# Fitting a minibinder to a loop and strand of a phage tail protein

The site on this Novosphingobium phage tail protein posed a mixed chemical problem. A loop presented leucine and aromatic side chains beside exposed glycine backbone, while acidic residues lay in and just beyond a neighbouring strand. A binder had to cover the greasy surface while accommodating the polar groups around it.

Target sequence: MAFAGASGKAIYVSQNSPLPVTSNACPAIPLSGTTSANLIAGPYTPIIGRSAILTLSGDWSGMVQLSRSTDGGGTRQPITLGGAPWALFSTNCCESVWDESDAAARLYLEITLTSGTLTYRLSQ

Starting binder, 66 residues: SSERRRRLIKAAETILEKVEENGKDPEAREQYLRDADRIMEMARSDKEALERVEPLIERARRVLYQ

The predicted pose of the binder on its target:
Amino acid sequence: MAFAGASGKAIYVSQNSPLPVTSNACPAIPLSGTTSANLIAGPYTPIIGRSAILTLSGDWSGMVQLSRSTDGGGTRQPITLGGAPWALFSTNCCESVWDESDAAARLYLEITLTSGTLTYRLSQ
Amino acid sequence: SSERRRRLIKAAETILEKVEENGKDPEAREQYLRDADRIMEMARSDKEALERVEPLIERARRVLYQ
């Protein structure tokens, strides 16, 4: 191994990801996956100043809520817009859902499925 | 999409309703102004949404500043 990565913790990328990405200037790592069960996917670390885009695809029934935490995931709040439901989906989509301005914020997809298989991707 | 547009319009309507009911609370005012700005930002990429939400947001802001 020509490079051990910062103290060997690079395994977080290489063990569960197909591509080890350790270079500087990397783009945000997408939050993506496929599930047939309830799941809270995350955390996603947003890039400040860019729109986050949510893509949902597949043949599924249920709800997907984008939620936000500023305390490391201990509490999560649904992302609303002016108090109205906003980032709550029951159908497939591909749309800009959020612009984050707080570096402490982490985003999550809270997935509740009644049937089917959902493919999701949150990216910037 | 037309569904995203509906959600943006609903958000603008919700803010206006809240502002007309509670717009004089100074602590709530700051949050309502932030919400209004965010709705405009999220609508900016959809001209039809913007045309629908902008008058609602302008009305809400007018109440907040009176």

All structures and binding outcomes here came from computational prediction, and none was measured. The binder met the target with helices 1 and 2. Each round made one or more replacements in the parent, the best design up to that point.

## Round 1: Y32H

Binder Y32, on helix 2, had no persistent contact with the target. Y32H tended to leave predicted binding alone. Histidine made no lasting contact either, which probably explained the indifference, although binder R4 newly leaned against target S96. The starting design remained the parent.

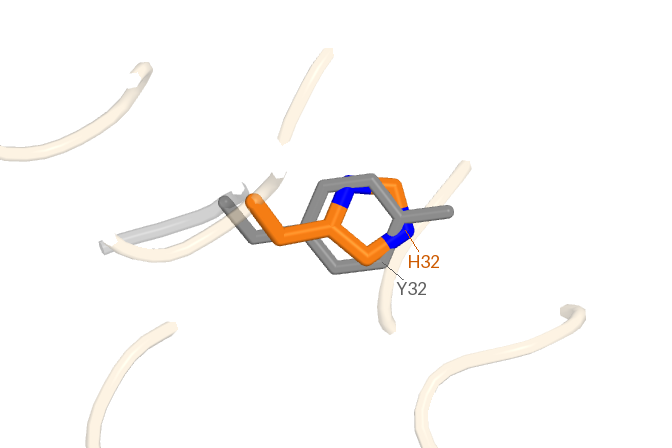
Y32H, with the old side chain gray and the new one orange; target residues, blue in close-ups, were too distant to draw. The close-ups each come from a single predicted structure, whose polar contacts are dashed; a bond that most other predictions lack is treated as absent in the text.

## Round 2: S1T+R7E

Binder S1 only grazed target E95. R7, on helix 1, formed a salt bridge with E95, lay against target W86 and F89, and hydrogen-bonded to the W86 backbone. When S1T+R7E was introduced, predicted binding was greatly weakened, and the model could not place the binder reliably. Putting an acid near E95 was the likelier cause, though this round could not separate the replacements.

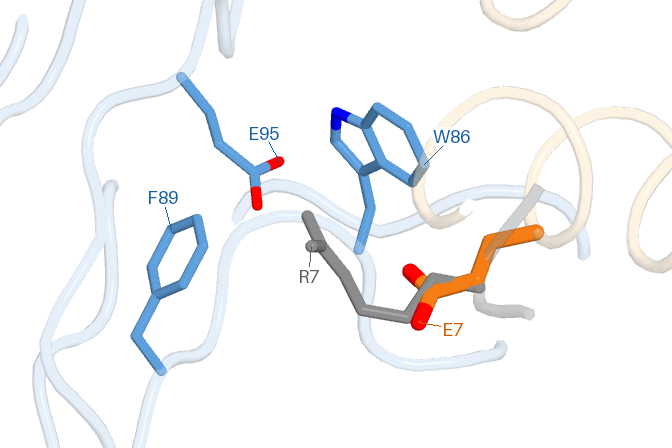
R7E with target W86, F89 and E95.

## Round 3: K10M

Binder K10 sat on helix 1 without consistently reaching the target. Carrying K10M, the binder was about unchanged in predicted binding, and the parent was kept. Methionine also stayed clear, suggesting that neither charge nor hydrophobicity mattered much here.

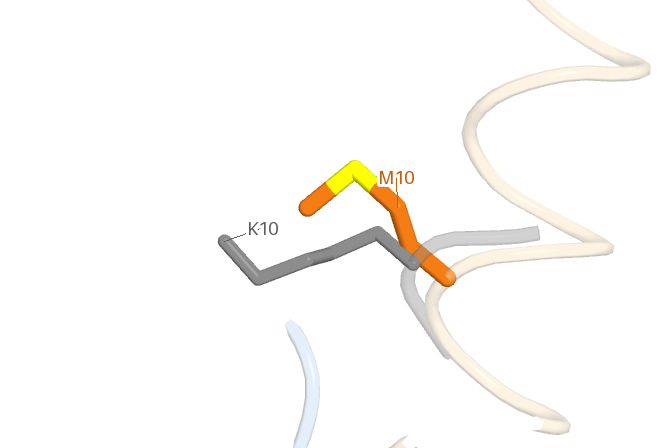
K10M, with no target residue near enough to draw.

## Round 4: I39W

Binder I39, on helix 2, rested against target L81. The I39W variant showed a large loss of predicted affinity and had no dependable bound arrangement. The indole was probably too bulky for the space beside L81.

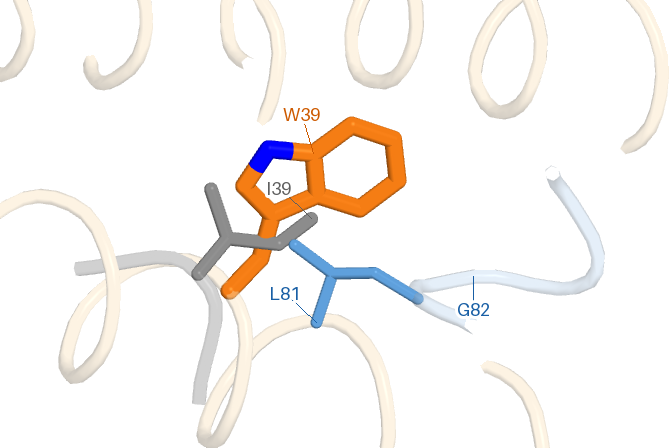
I39W with target L81 and G82.

## Round 5: R7L+A11I

Binder R7 engaged target W86, F89 and E95, and A11, a helical turn along, touched target L81. The R7L+A11I variant's predicted affinity decreased sharply, leaving its position uncertain. Leucine could supply neither arginine's charge nor its side-chain hydrogen bonds, and isoleucine may have crowded L81. Either could have been responsible.

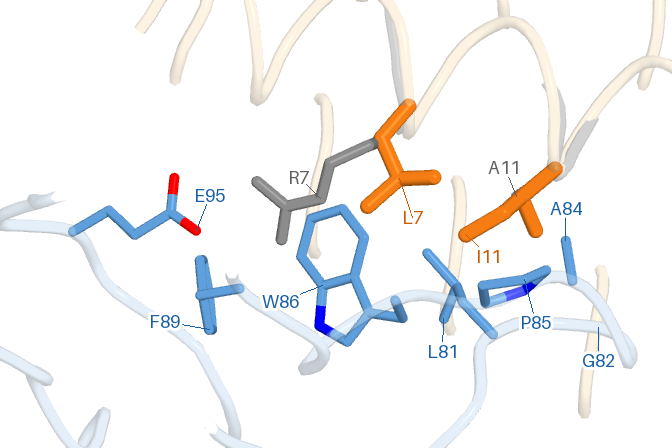
R7L+A11I laid onto the parent's pose, with target residues including L81, W86, F89 and E95.

## Round 6: R7E

This round changed only binder R7, the partner of target E95, W86 and F89. Against the parent, R7E was predicted to leave a far poorer binder, with no trustworthy docking. It thus sufficed for the loss seen in round 2, probably by removing the backbone hydrogen bond and turning attraction to E95 into repulsion.

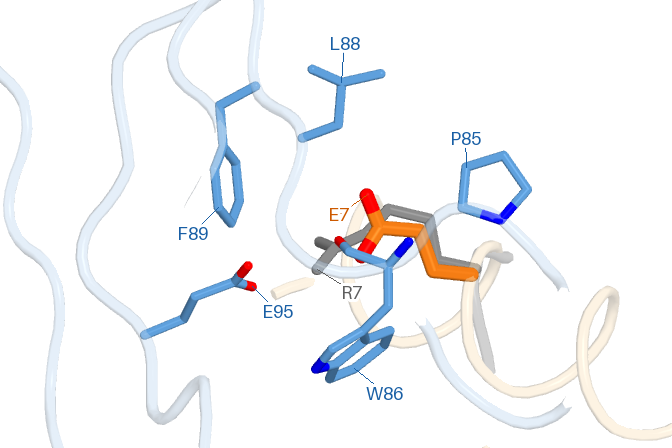
R7E laid onto the parent's pose, with target residues including W86, F89 and E95.

## Round 7: R4F

Binder R4, early in helix 1, lay against target W86 and E95 and hydrogen-bonded to the S96 backbone. R4F worsened predicted binding greatly, and no convincing complex emerged. A phenyl ring might have suited W86, but it could neither donate that hydrogen bond nor complement the nearby acid.

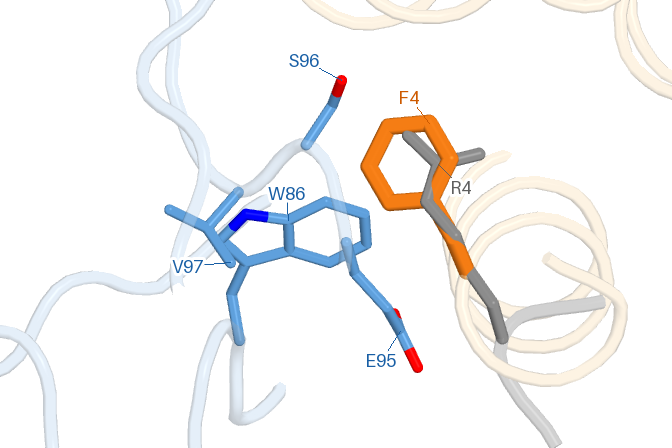
R4F with target W86, E95, S96 and V97.

## Round 8: E41Q+M42Y

On helix 2, binder E41 sat near the like charge of target D99, while M42 touched target L81, W86 and V97. With E41Q+M42Y introduced, predicted binding improved, and this variant became the parent.

Q41 hydrogen-bonded to D99. Y42 kept the L81 and W86 contacts, lost V97, and hydrogen-bonded to the D99 backbone. Binder D35 gained contact with target L81 and a hydrogen bond to the G82 backbone. Meanwhile, binder K18 lost its own bond to G82, and R4 no longer pressed against E95, though the two were paired by charge. Relieved repulsion and tyrosine's hydroxyl were both plausible contributors, and neither was tested alone.

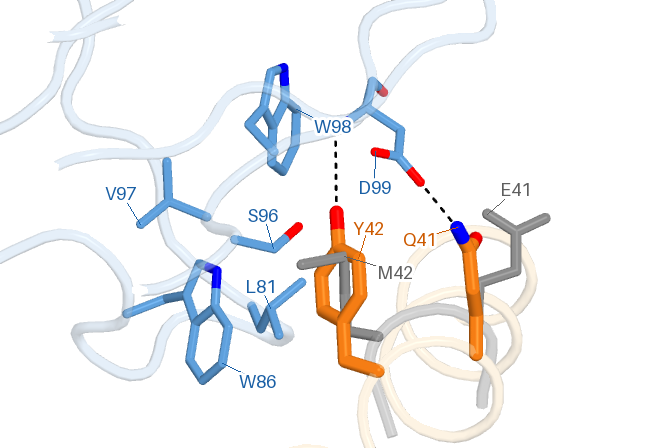
E41Q+M42Y with target residues including L81, W86, V97 and D99.

## Round 9: R4V

In the new parent, binder R4 touched target W86, formed a salt bridge with E95 and bonded to the S96 backbone. Carrying R4V, the binder was severely impaired in predicted binding and could not be placed with confidence. Short, nonpolar valine presumably lacked both the reach and the chemistry to engage the strand.

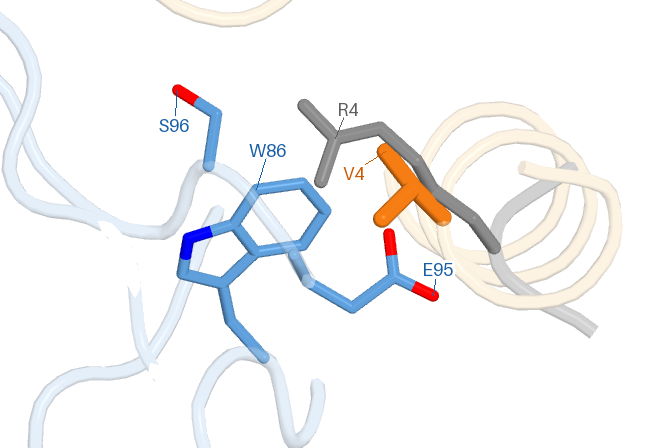
R4V with target W86, E95 and S96.

## Round 10: L8Y+R38K+Q41T

Binder L8, on helix 1, touched target W86. R38, on helix 2, lay against target L81 and W98 and bonded to the D99 backbone, while Q41 also bonded to D99. The triple variant showed a large predicted affinity loss and no settled pose. Tyrosine may have crowded W86, or threonine fallen short of D99, but no replacement, including R38K, could be singled out.

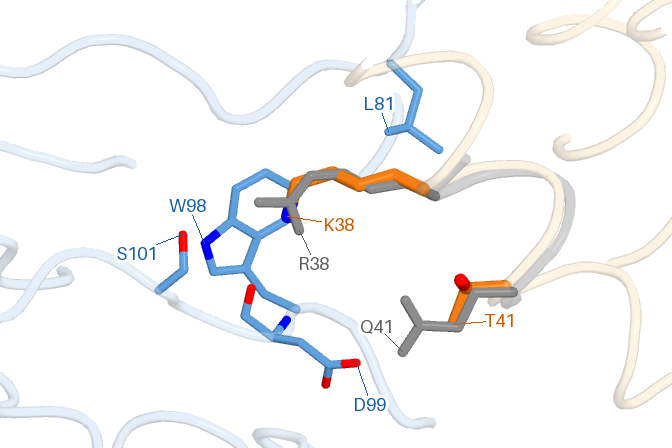
R38K and Q41T laid onto the parent's pose, with target L81, W98, D99 and S101.

## Round 11: R4Q+K18Q

Binder R4 linked target W86, E95 and S96, whereas K18, farther along helix 1, merely brushed target G82 and G83. The R4Q+K18Q variant's predicted affinity fell steeply, and its placement was unreliable. Given the earlier position 4 results, R4Q was the stronger suspect: glutamine could donate hydrogen bonds but was shorter and uncharged.

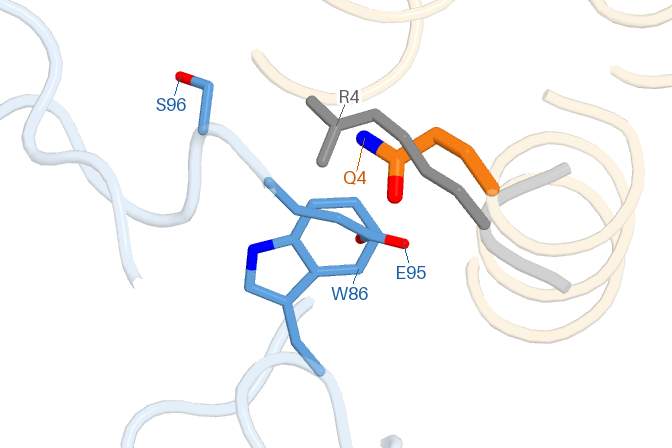
R4Q with target W86, E95 and S96.

## Round 12: R7W+Y42I

Binder R7 met target W86, F89 and E95, while Y42 covered target L81 and W86 and bonded to the D99 backbone. R7W+Y42I was predicted to leave a much poorer binder, without a credible bound position. Tryptophan could not form the salt bridge, and isoleucine lacked tyrosine's ring and hydroxyl, so either helix may have lost its hold.

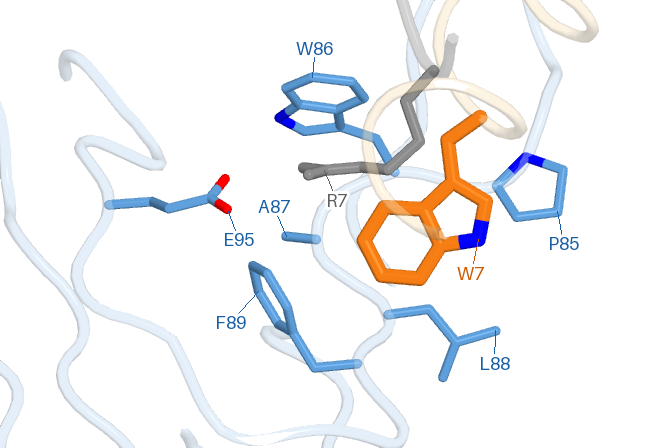
R7W with target residues including W86, F89 and E95.

## Round 13: I15M

Binder I15, on helix 1, rested on target G82. I15M tended to improve predicted binding and was carried forward. M15 kept that contact and added a backbone-to-backbone hydrogen bond with G82, while binder T14 and K18 settled against target G83. The flexible, unbranched side chain probably let the helix sit closer to the glycine loop.

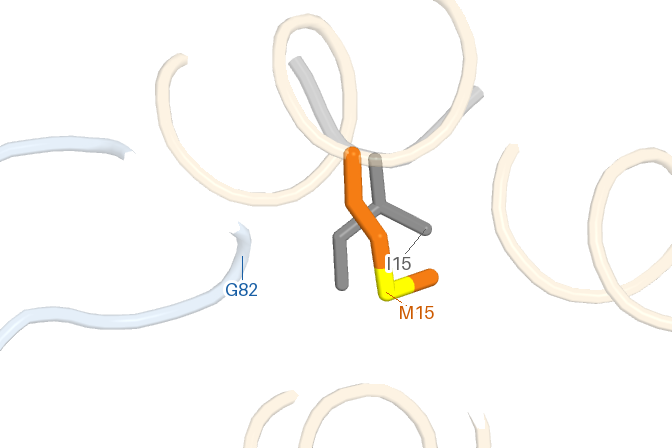
I15M with target G82.

## Round 14: A11F

The methyl group of binder A11 touched target L81. When A11F was introduced, predicted binding weakened greatly, and no reliable complex was found. The position apparently had little spare room, consistent with the isoleucine tried in round 5.

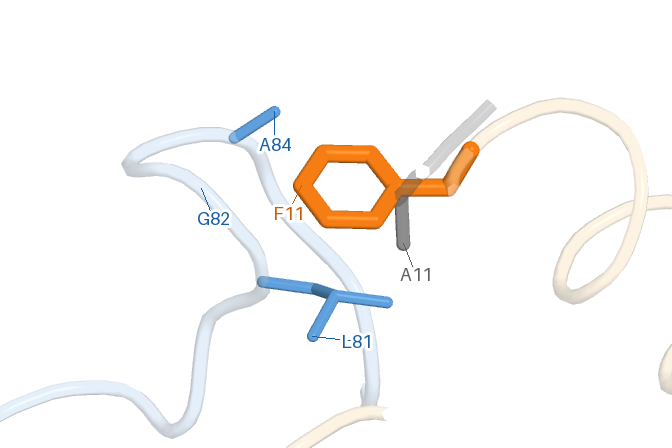
A11F with target L81, G82 and A84.

## Round 15: R7A+A11H+I39V

Binder R7 held target W86, F89 and E95, while A11 and I39 met target L81 from different helices. Carrying R7A+A11H+I39V, the binder was heavily impaired in predicted binding, and its pose was unresolved. Losing the arginine or enlarging position 11 could each have sufficed, so the result said little about valine at 39.

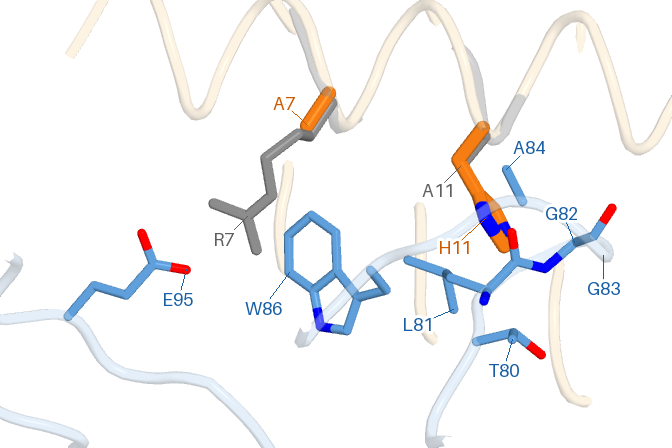
R7A and A11H laid onto the parent's pose, with target residues including L81, W86 and E95.

## Round 16: K18G+R38L+Y65L

Binder K18 touched target G83, and R38 lay against target L81 and W98 while bonding to the D99 backbone. Y65, on helix 3, had no persistent target contact. The K18G+R38L+Y65L variant showed a predicted affinity gain and became the parent.

Neither G18 nor L65 contacted the target steadily. L38 touched L81, W98 and D99 without the old hydrogen bond. Binder Y42 gained contact with target V97 and hydrogen bonds to the W98 backbone and to D99. Compact leucine may have suited the hydrophobic patch and let Y42 seat more fully, but its effect was not isolated.

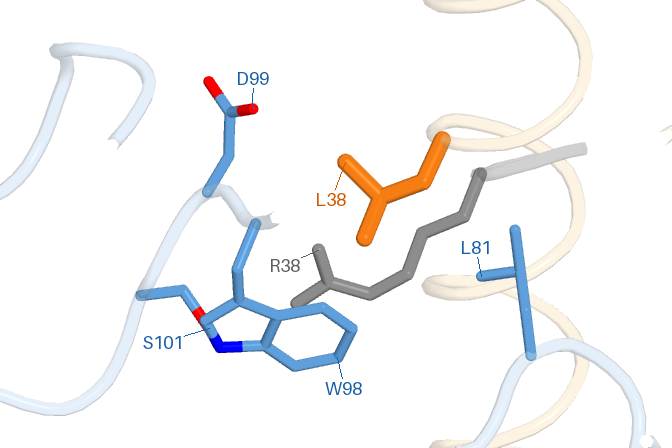
R38L with target L81, W98, D99 and S101.

## The final design

The best design carried I15M+K18G+R38L+E41Q+M42Y+Y65L. Its predicted binding was far better than the start's, and its interface was modelled with confidence.

Final sequence: SSERRRRLIKAAETMLEGVEENGKDPEAREQYLRDADLIMQYARSDKEALERVEPLIERARRVLLQ

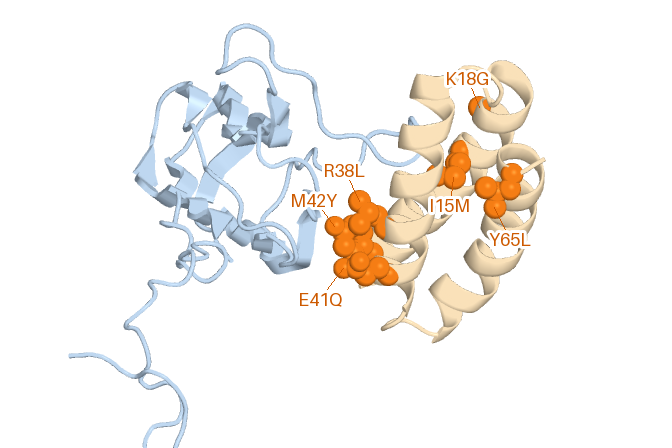
The final complex, with the target pale blue, the binder pale orange and the side chains changed from the start as orange spheres.

## What this target wanted

The predictions favored arginine at binder positions 4 and 7, both lying against target W86, pairing with E95 and bonding to target backbone. Every variant lacking either fared much worse.

Around target L81 and W86, they favored a close hydrophobic fit, with alanine at binder position 11, isoleucine at 39 and leucine at 8 and 38, though the last two were never tested alone. Along the target's glycine loop, flexible methionine at 15 was preferred to isoleucine, with binder T14 and D35 adding contacts. Near target D99, the favored combination was neutral glutamine at 41 and tyrosine at 42, which offered both a ring and a hydrogen bond donor.

The predictions argued against bulky aromatics at binder positions 11 and 39, and against acids facing target E95 or, less certainly, D99. Replacements away from the interface, at 10 and 32, made little difference.